Editing a minibinder against a Bacillaceae NUDIX domain-containing protein

The starting design is a 66-residue minibinder that sits against a NUDIX domain-containing protein from Bacillaceae. All structures and binding outcomes here are computed, and none is measured.

Target sequence: MNSHIRVRAAAMIINKNNEILLVEYEDENGVHYNIPGGGAEPGETIFEAVRREAMEEVSATVEVGDLVLVYEYEPVENQSKYGPQHSICLMFECTIPDGETAQMPEYPGLNQTDIKWIHLARLKDITLYPDIKEQILEFAWEKRSLPIIEESQLNIKIES

Starting design: MRNRVKELVLELEDVEGGKLKIKLVYKDEDGDDDDEVVGEEEVDKDADKREFLAAIKRIVYRQRNQ

Co-folded model of the target and the binder:
């Protein structure tokens, strides 16, 4: 019958020094990182949601570019490790305009301890959820090295 | 729970002709009333992963052009 997949949107913000902006969390199991993002609210476009989430989580004004990565979490295939909700995250290339900065928000989320610019070469040394380090590197390399856009192909983990 | 809380979802529906309708829609937690459809596309029911993602991309790009 009908299937409902929760939709989230996220900002992949990579600066000219090959650093990606991530949200840092700490709990009893240690430190982990997420890409800034969340759900869209009624009355806004997905692009407006990405801008709002970046402001809320990393206090940054962003220019939202193209959709560059789609991540799917299907709970059965993944033993419900992130809960029972089937979801998809639409990840957009974003930039912070020259002269603007990112910083820890005044009202951080639960367990949020910092925001960090992390060099792409160091992604192997952190815990990232979802664990899309390889896909981030593939995007960063191909976009920065080869200005070829394949409109019908996305770097995602969607499997049927 | 409040009836005004809506979540953005991708809704998949079988339709005639061996097609799958893909809707990007805000839905209430309580049911199907007051759906706010953002965009929709159809694909063959047996579409592969690339075709499915291309449909999502088309829905998203229509928002940018509004």
């Amino acid at each position: 019958m009908n299937s409902h997949i929760r939709v989230r949107a996220a900002a992949m913000i990579i600066n000219k020094n090959n650093e990606i902006l991530l949200v840092e969390y700490e709990d009893e199991n240690g430190v982990h990182y997420n890409i800034p993002g969340g759900g869209a609210e009624p009355g806004e476009t997905i692009f407006e949601a990405v801008r709002r989430e970046a402001m809320e989580e990393v206090s940054a004004t962003v220019e939202v570019g193209d959709l560059v990565l789609v991540y799917e979490y299907e709970p059965v295939e993944n033993q419900s490790k992130y809960g029972p909700q089937h979801s998809i995250c639409l990840m957009f290339e974003c930039t912070i305009p020259d002269g603007e900065t990112a910083q820890m928000p005044e009202y951080p989320g639960l367990n949020q301890t910092d925001i960090k610019w992390i060099h792409l070469a160091r992604l192997k040394d952190i815990t990232l959820y979802p664990d899309i380090k390889e896909q981030i590197l593939e995007f960063a390399w191909e976009k920065r090295s080869l200005p070829i856009i394949e409109e019908s192909q996305l770097n995602i983990k969607i499997e049927s | 729970m409040r009836n005004r809380v809506k979540e953005l979802v991708l809704e998949l529906e079988d339709v005639e002709g061996g097609k799958l309708k893909i809707k990007l829609v805000y839905k209430d937690e309580d049911g199907d009333d007051d759906d706010e459809v953002v965009g929709e596309e159809e694909v063959d029911k047996d579409a592969d992963k690339r075709e499915f993602l291309a449909a999502i991309k088309r829905i998203v790009y229509r928002q940018r052009n509004q």

The binder's first strand pairs with the target's, as L8, L10 and L12 make backbone hydrogen bonds to target V7, I5 and S3. From the second strand, binder Y26 lies over target A40, E41 and P42. The binder's helix sets L53 against target V70, and V60 against target I46, F47 and F92. This design is the current lead at the outset, and edits are kept only when they improve on the current lead.

1. What do E7Y, R50L and L53N do together? Prediction: The modelled interaction gets weaker. Y7 still touches target R6 but cannot form the glutamate's salt bridge. L50 gains contact with target P147, while N53 stays on target V70, reaches P147 and I148, and hydrogen-bonds to the L146 backbone. The lost charge pair, or a polar amide among nonpolar neighbours, may outweigh those gains.

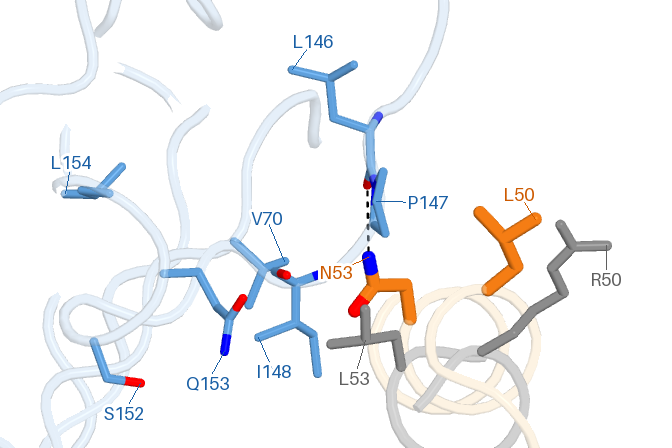
L53N and R50L near target V70, L146, P147 and I148, with old side chains gray, new ones orange and target residues blue. Dashes in these pictures mark polar contacts in a single prediction; the discussion ignores those that don't recur across predictions.

2. How does a design with L10F, L12I and Y26R fare? Prediction: Predicted affinity is lower, and the binder cannot be placed reliably. Before the edits, L10 and L12 pair with target I5 and S3, and Y26 covers target A40 to P42. With both strands altered and no dependable new contacts, the cause stays open.

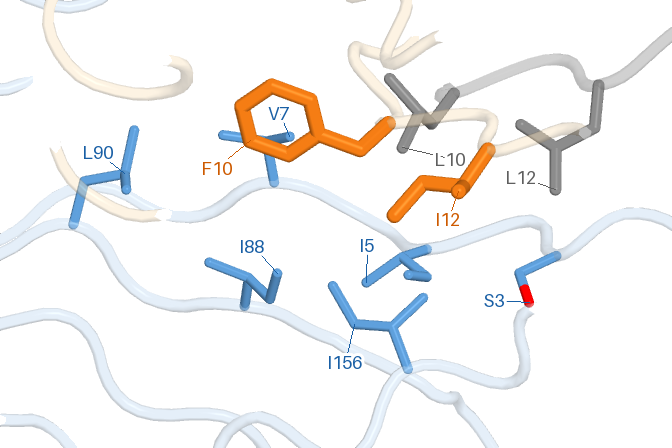
L10F and L12I with target S3, I5, V7 and I88.

3. What follows from V9Q, K27Q and R64T? Prediction: The set is predicted to destabilize the complex, and the binder's position is uncertain. V9 originally touches target I5, and K27 target H4. R64 lies along target F47, hydrogen-bonds to the V64 and G65 backbone and forms a salt bridge with D66. Threonine is probably too short for that role, but no edit is tested separately.

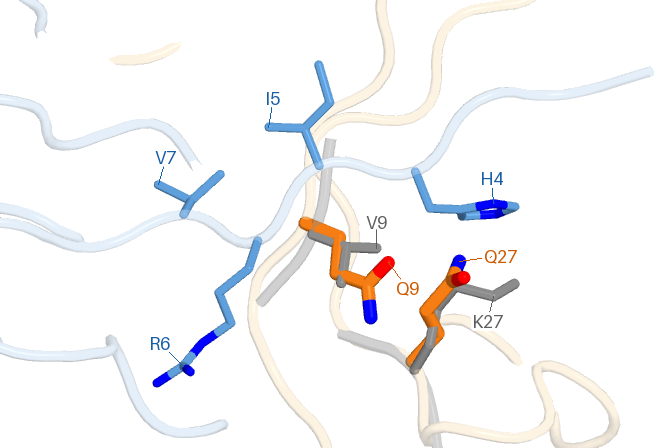
V9Q and K27Q beside target H4, I5, R6 and V7.

4. What is the effect of K57Y alone? Prediction: The modelled interaction weakens, with no trustworthy arrangement of the two chains. Helix residue K57 has no lasting target contact in the current lead, so the contacts do not explain the result.

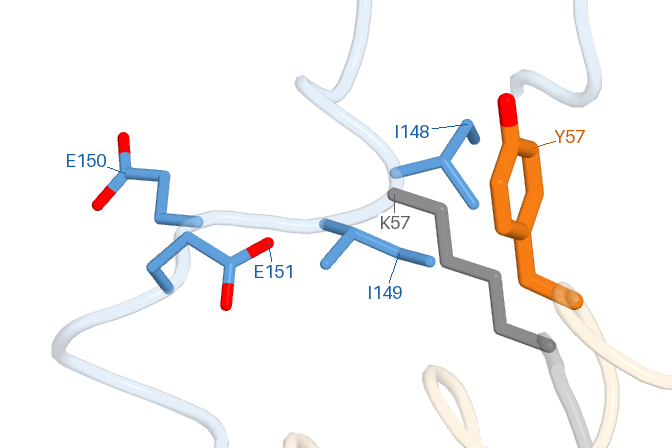
K57Y with target I148, I149, E150 and E151.

5. What does Y26W change? Prediction: It is predicted to stabilize the complex, and this design becomes the current lead. Tryptophan keeps the contacts with target A40, E41 and P42 but gives up tyrosine's hydrogen bonds to the E41 and E44 backbone. Binder L12 also gains contact with target I5. A broad ring covering this loop seems to be worth more than the hydroxyl's bonds.

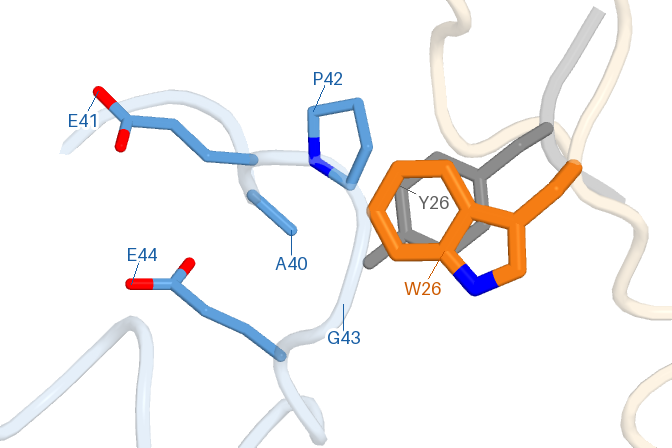
Y26W beside the target loop from A40 to E44.

6. How do L10I, F52Y and Q63N combine? Prediction: Affinity is predicted to fall. I10 keeps its backbone bond and adds contact with target I5, V7 and I88, while Y52 reaches target I148. However, N63 only grazes target T45, losing glutamine's contact with F47 and its hydrogen bond to the I46 backbone. The shorter reach at 63 is a plausible cause, though unproven.

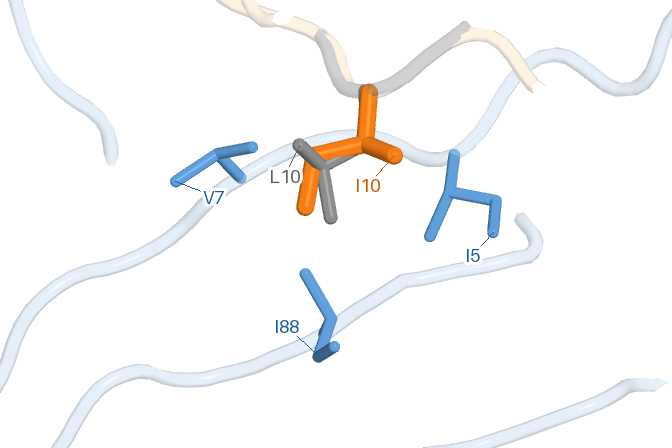
L10I among target I5, V7 and I88.

7. What happens with K6L, E7D and R64F? Prediction: The modelled interaction gets much weaker. L6 rests more fully on target P42, and D7 preserves the salt bridge with target R6. F64 still meets target F47, but its ring cannot replace arginine's hydrogen bonds to the target's V64 and G65 backbone. That loss is the likeliest explanation, although the edits come together.

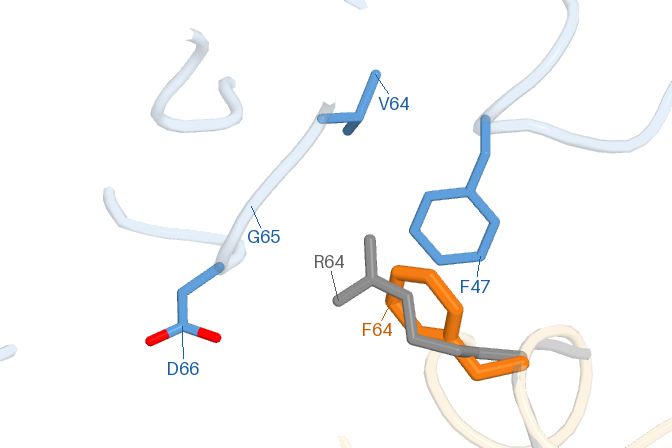
R64F near target F47, V64, G65 and D66.

8. Where do E13A, D14P and K27I take the design? Prediction: Predicted affinity is higher, and the current lead takes on all three. A13 and P14 only brush the target, giving up contact with its N2 and a hydrogen bond to its M1 backbone. I27 settles against target H4, where lysine has no firm contact in the preceding lead, and binder E11 regains its hydrogen bond to target N2. These gains may outweigh the losses at the strand's end.

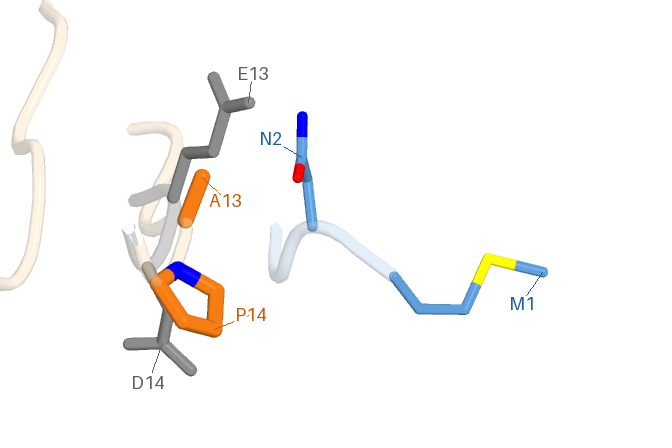
D14P and E13A next to target M1 and N2.

9. What comes of E29P, V43I and L53V? Prediction: Together they are predicted to stabilize the complex, and they join the current lead. Positions 29 and 43 have no persistent target contact before or after, and V53 touches target V70 as leucine does. Binder I56 gains contact with target L90, while binder Q63 loses target F47. The smaller valine may let the helix reseat, though the other edits could act through the binder's own fold.

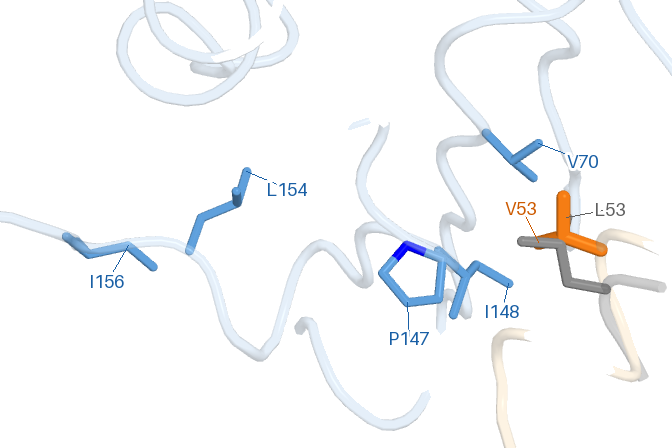
L53V near target V70, P147 and I148.

10. What does K57F do by itself? Prediction: The modelled interaction is weaker. K57 now lies against target L67, as does its replacement, but binder V60 loses contact with target I46. A rigid ring may disturb how the helix sits, which would also fit the result with tyrosine.

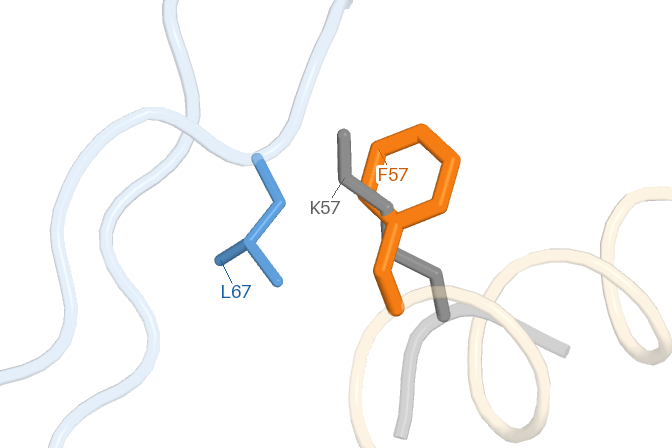
K57F beside target L67.

11. Does R4A make a difference? Prediction: Predicted affinity is about the same, so the current lead stands. Neither arginine nor alanine engages the target consistently from this binder loop, which probably explains the tolerance.

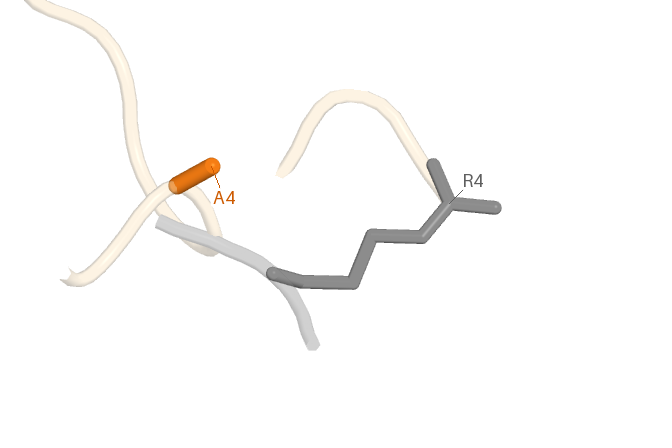
R4A, with the old binder laid onto the new pose and no target residue near enough to draw.

12. How does the charge reversal D32R play out? Prediction: The modelled interaction is essentially unchanged, and the edit is not kept. This loop position makes no regular target contact with either side chain, so its charge appears to matter little.

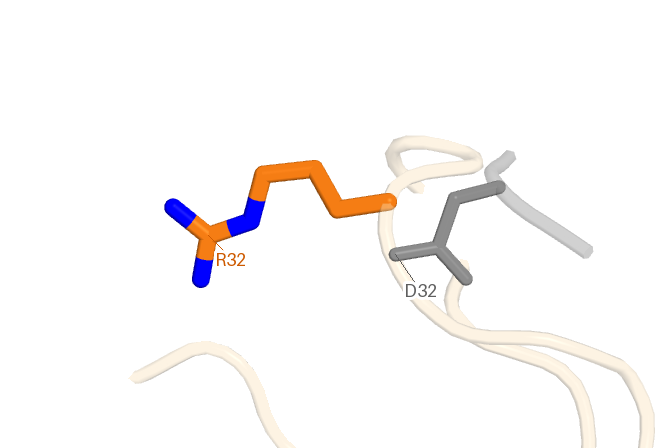
D32R, with no target residue close enough to be shown.

13. What results from K6L, E7Q and L12Y? Prediction: Predicted affinity holds roughly level, and the current lead stays. The binder shifts, however, with its first strand slipping by two residues. L6 takes over L8's place at target V7, A40 and I46, and L8 pairs with target I5. Q7 meets target H4 and I5 without the R6 salt bridge, while Y12 leaves target S3 and I5 and just skims M1. Leucines filling the same sites in a new register may explain the even result.

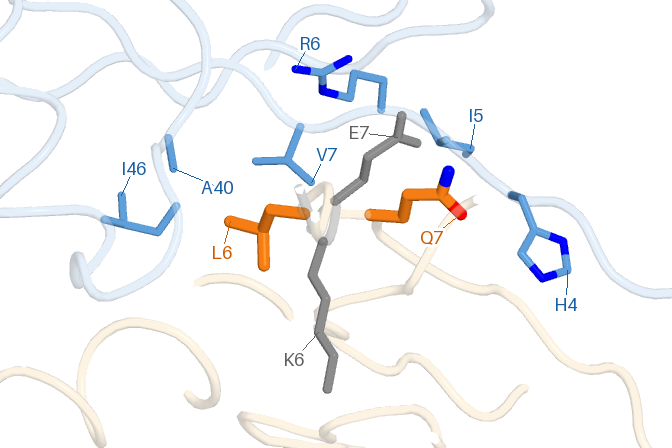
K6L and E7Q near target H4 to V7, A40 and I46, with the old binder laid onto the new pose.

14. What if K57F comes with K19R and K45L? Prediction: The combination is predicted to destabilize the complex. Positions 19 and 45 stay clear of lasting target contact. F57 again touches target L67, and binder V60 again loses target I46. This mirrors K57F alone, suggesting that the ring is responsible.

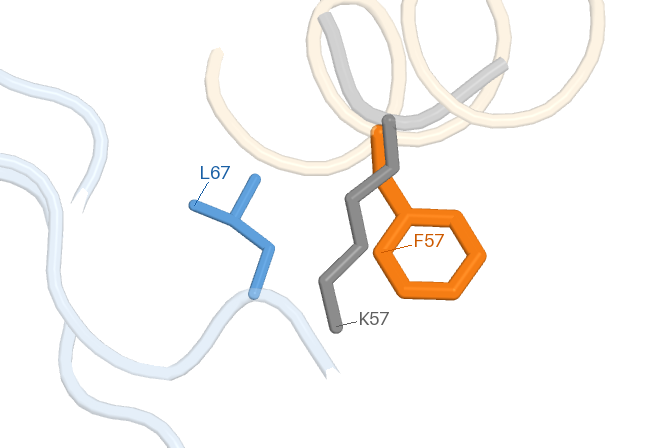
K57F and target L67 in the design that also carries K19R and K45L.

15. What is the outcome of Q63L? Prediction: The modelled interaction gets stronger, and the edit enters the current lead. Leucine trades glutamine's contact with target T45 and hydrogen bond to the I46 backbone for contact with target F47. Binder R50 gains a hydrogen bond to the target's S145 backbone, while binder L8 and V60 lose target I46 and binder Y61 loses target F47. A nonpolar side chain against the F47 ring plausibly repays those losses.

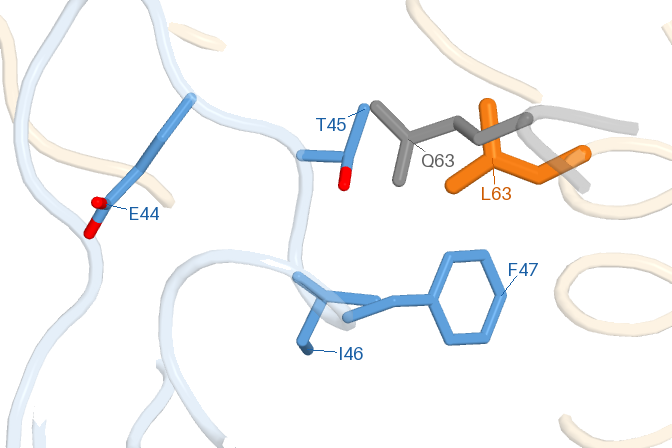
Q63L beside target T45, I46 and F47.

16. How does L10M compare? Prediction: Predicted affinity drops. Methionine keeps leucine's backbone bond to target I5 and its contact with target I88, but neighbouring binder E11 loses its hydrogen bond and contact with target N2. The longer, more flexible side chain may unsettle the strand.

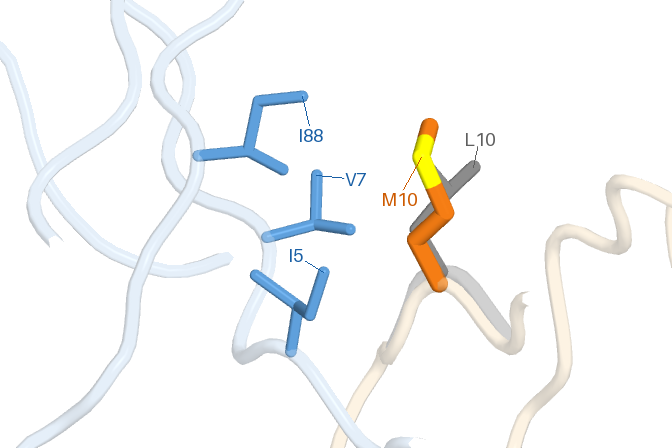
L10M with target I5, V7 and I88.

The best design overall is design 15, which carries E13A, D14P, Y26W, K27I, E29P, V43I, L53V and Q63L. Its predicted affinity is far higher than that of the starting design, and its interface is modelled with confidence.

Final design: MRNRVKELVLELAPVEGGKLKIKLVWIDPDGDDDDEVVGEEEIDKDADKREFVAAIKRIVYRLRNQ

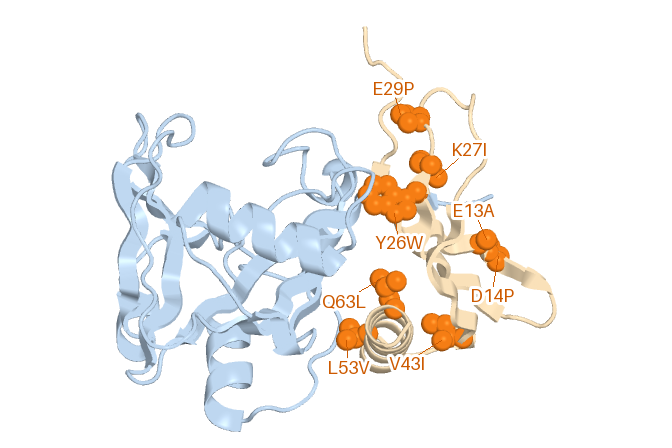
The final complex, with the target pale blue, the binder pale orange and side chains that differ from the start as orange spheres.

What does this target want from a binder? The predictions favor a strand that pairs with target S3, I5 and V7 through leucines at binder positions 12, 10 and 8. Alongside them, acidic E7 meets target R6, and E11 hydrogen-bonds to target N2 and H4. On the second strand they favor a large aromatic at 26 over target A40 to P42, while nonpolar I27, adopted within a group, lies against target H4.

On the helix, the favored face is largely nonpolar, with binder F52, V53, I56, V60 and L63 covering target I148, V70, L90, F92 and F47. Long basic side chains border it. Binder K49 pairs with target E150, R50 and K57 hydrogen-bond to target S145, and R64 reaches the backbone of target V64 and G65.

The predictions argue against aromatic rings at 57 and methionine at 10. Less certainly, because the edits come in groups, they disfavor replacing R64 or putting asparagine at 53 or 63. The edits tried at binder loop positions 4 and 32 offer no predicted gain.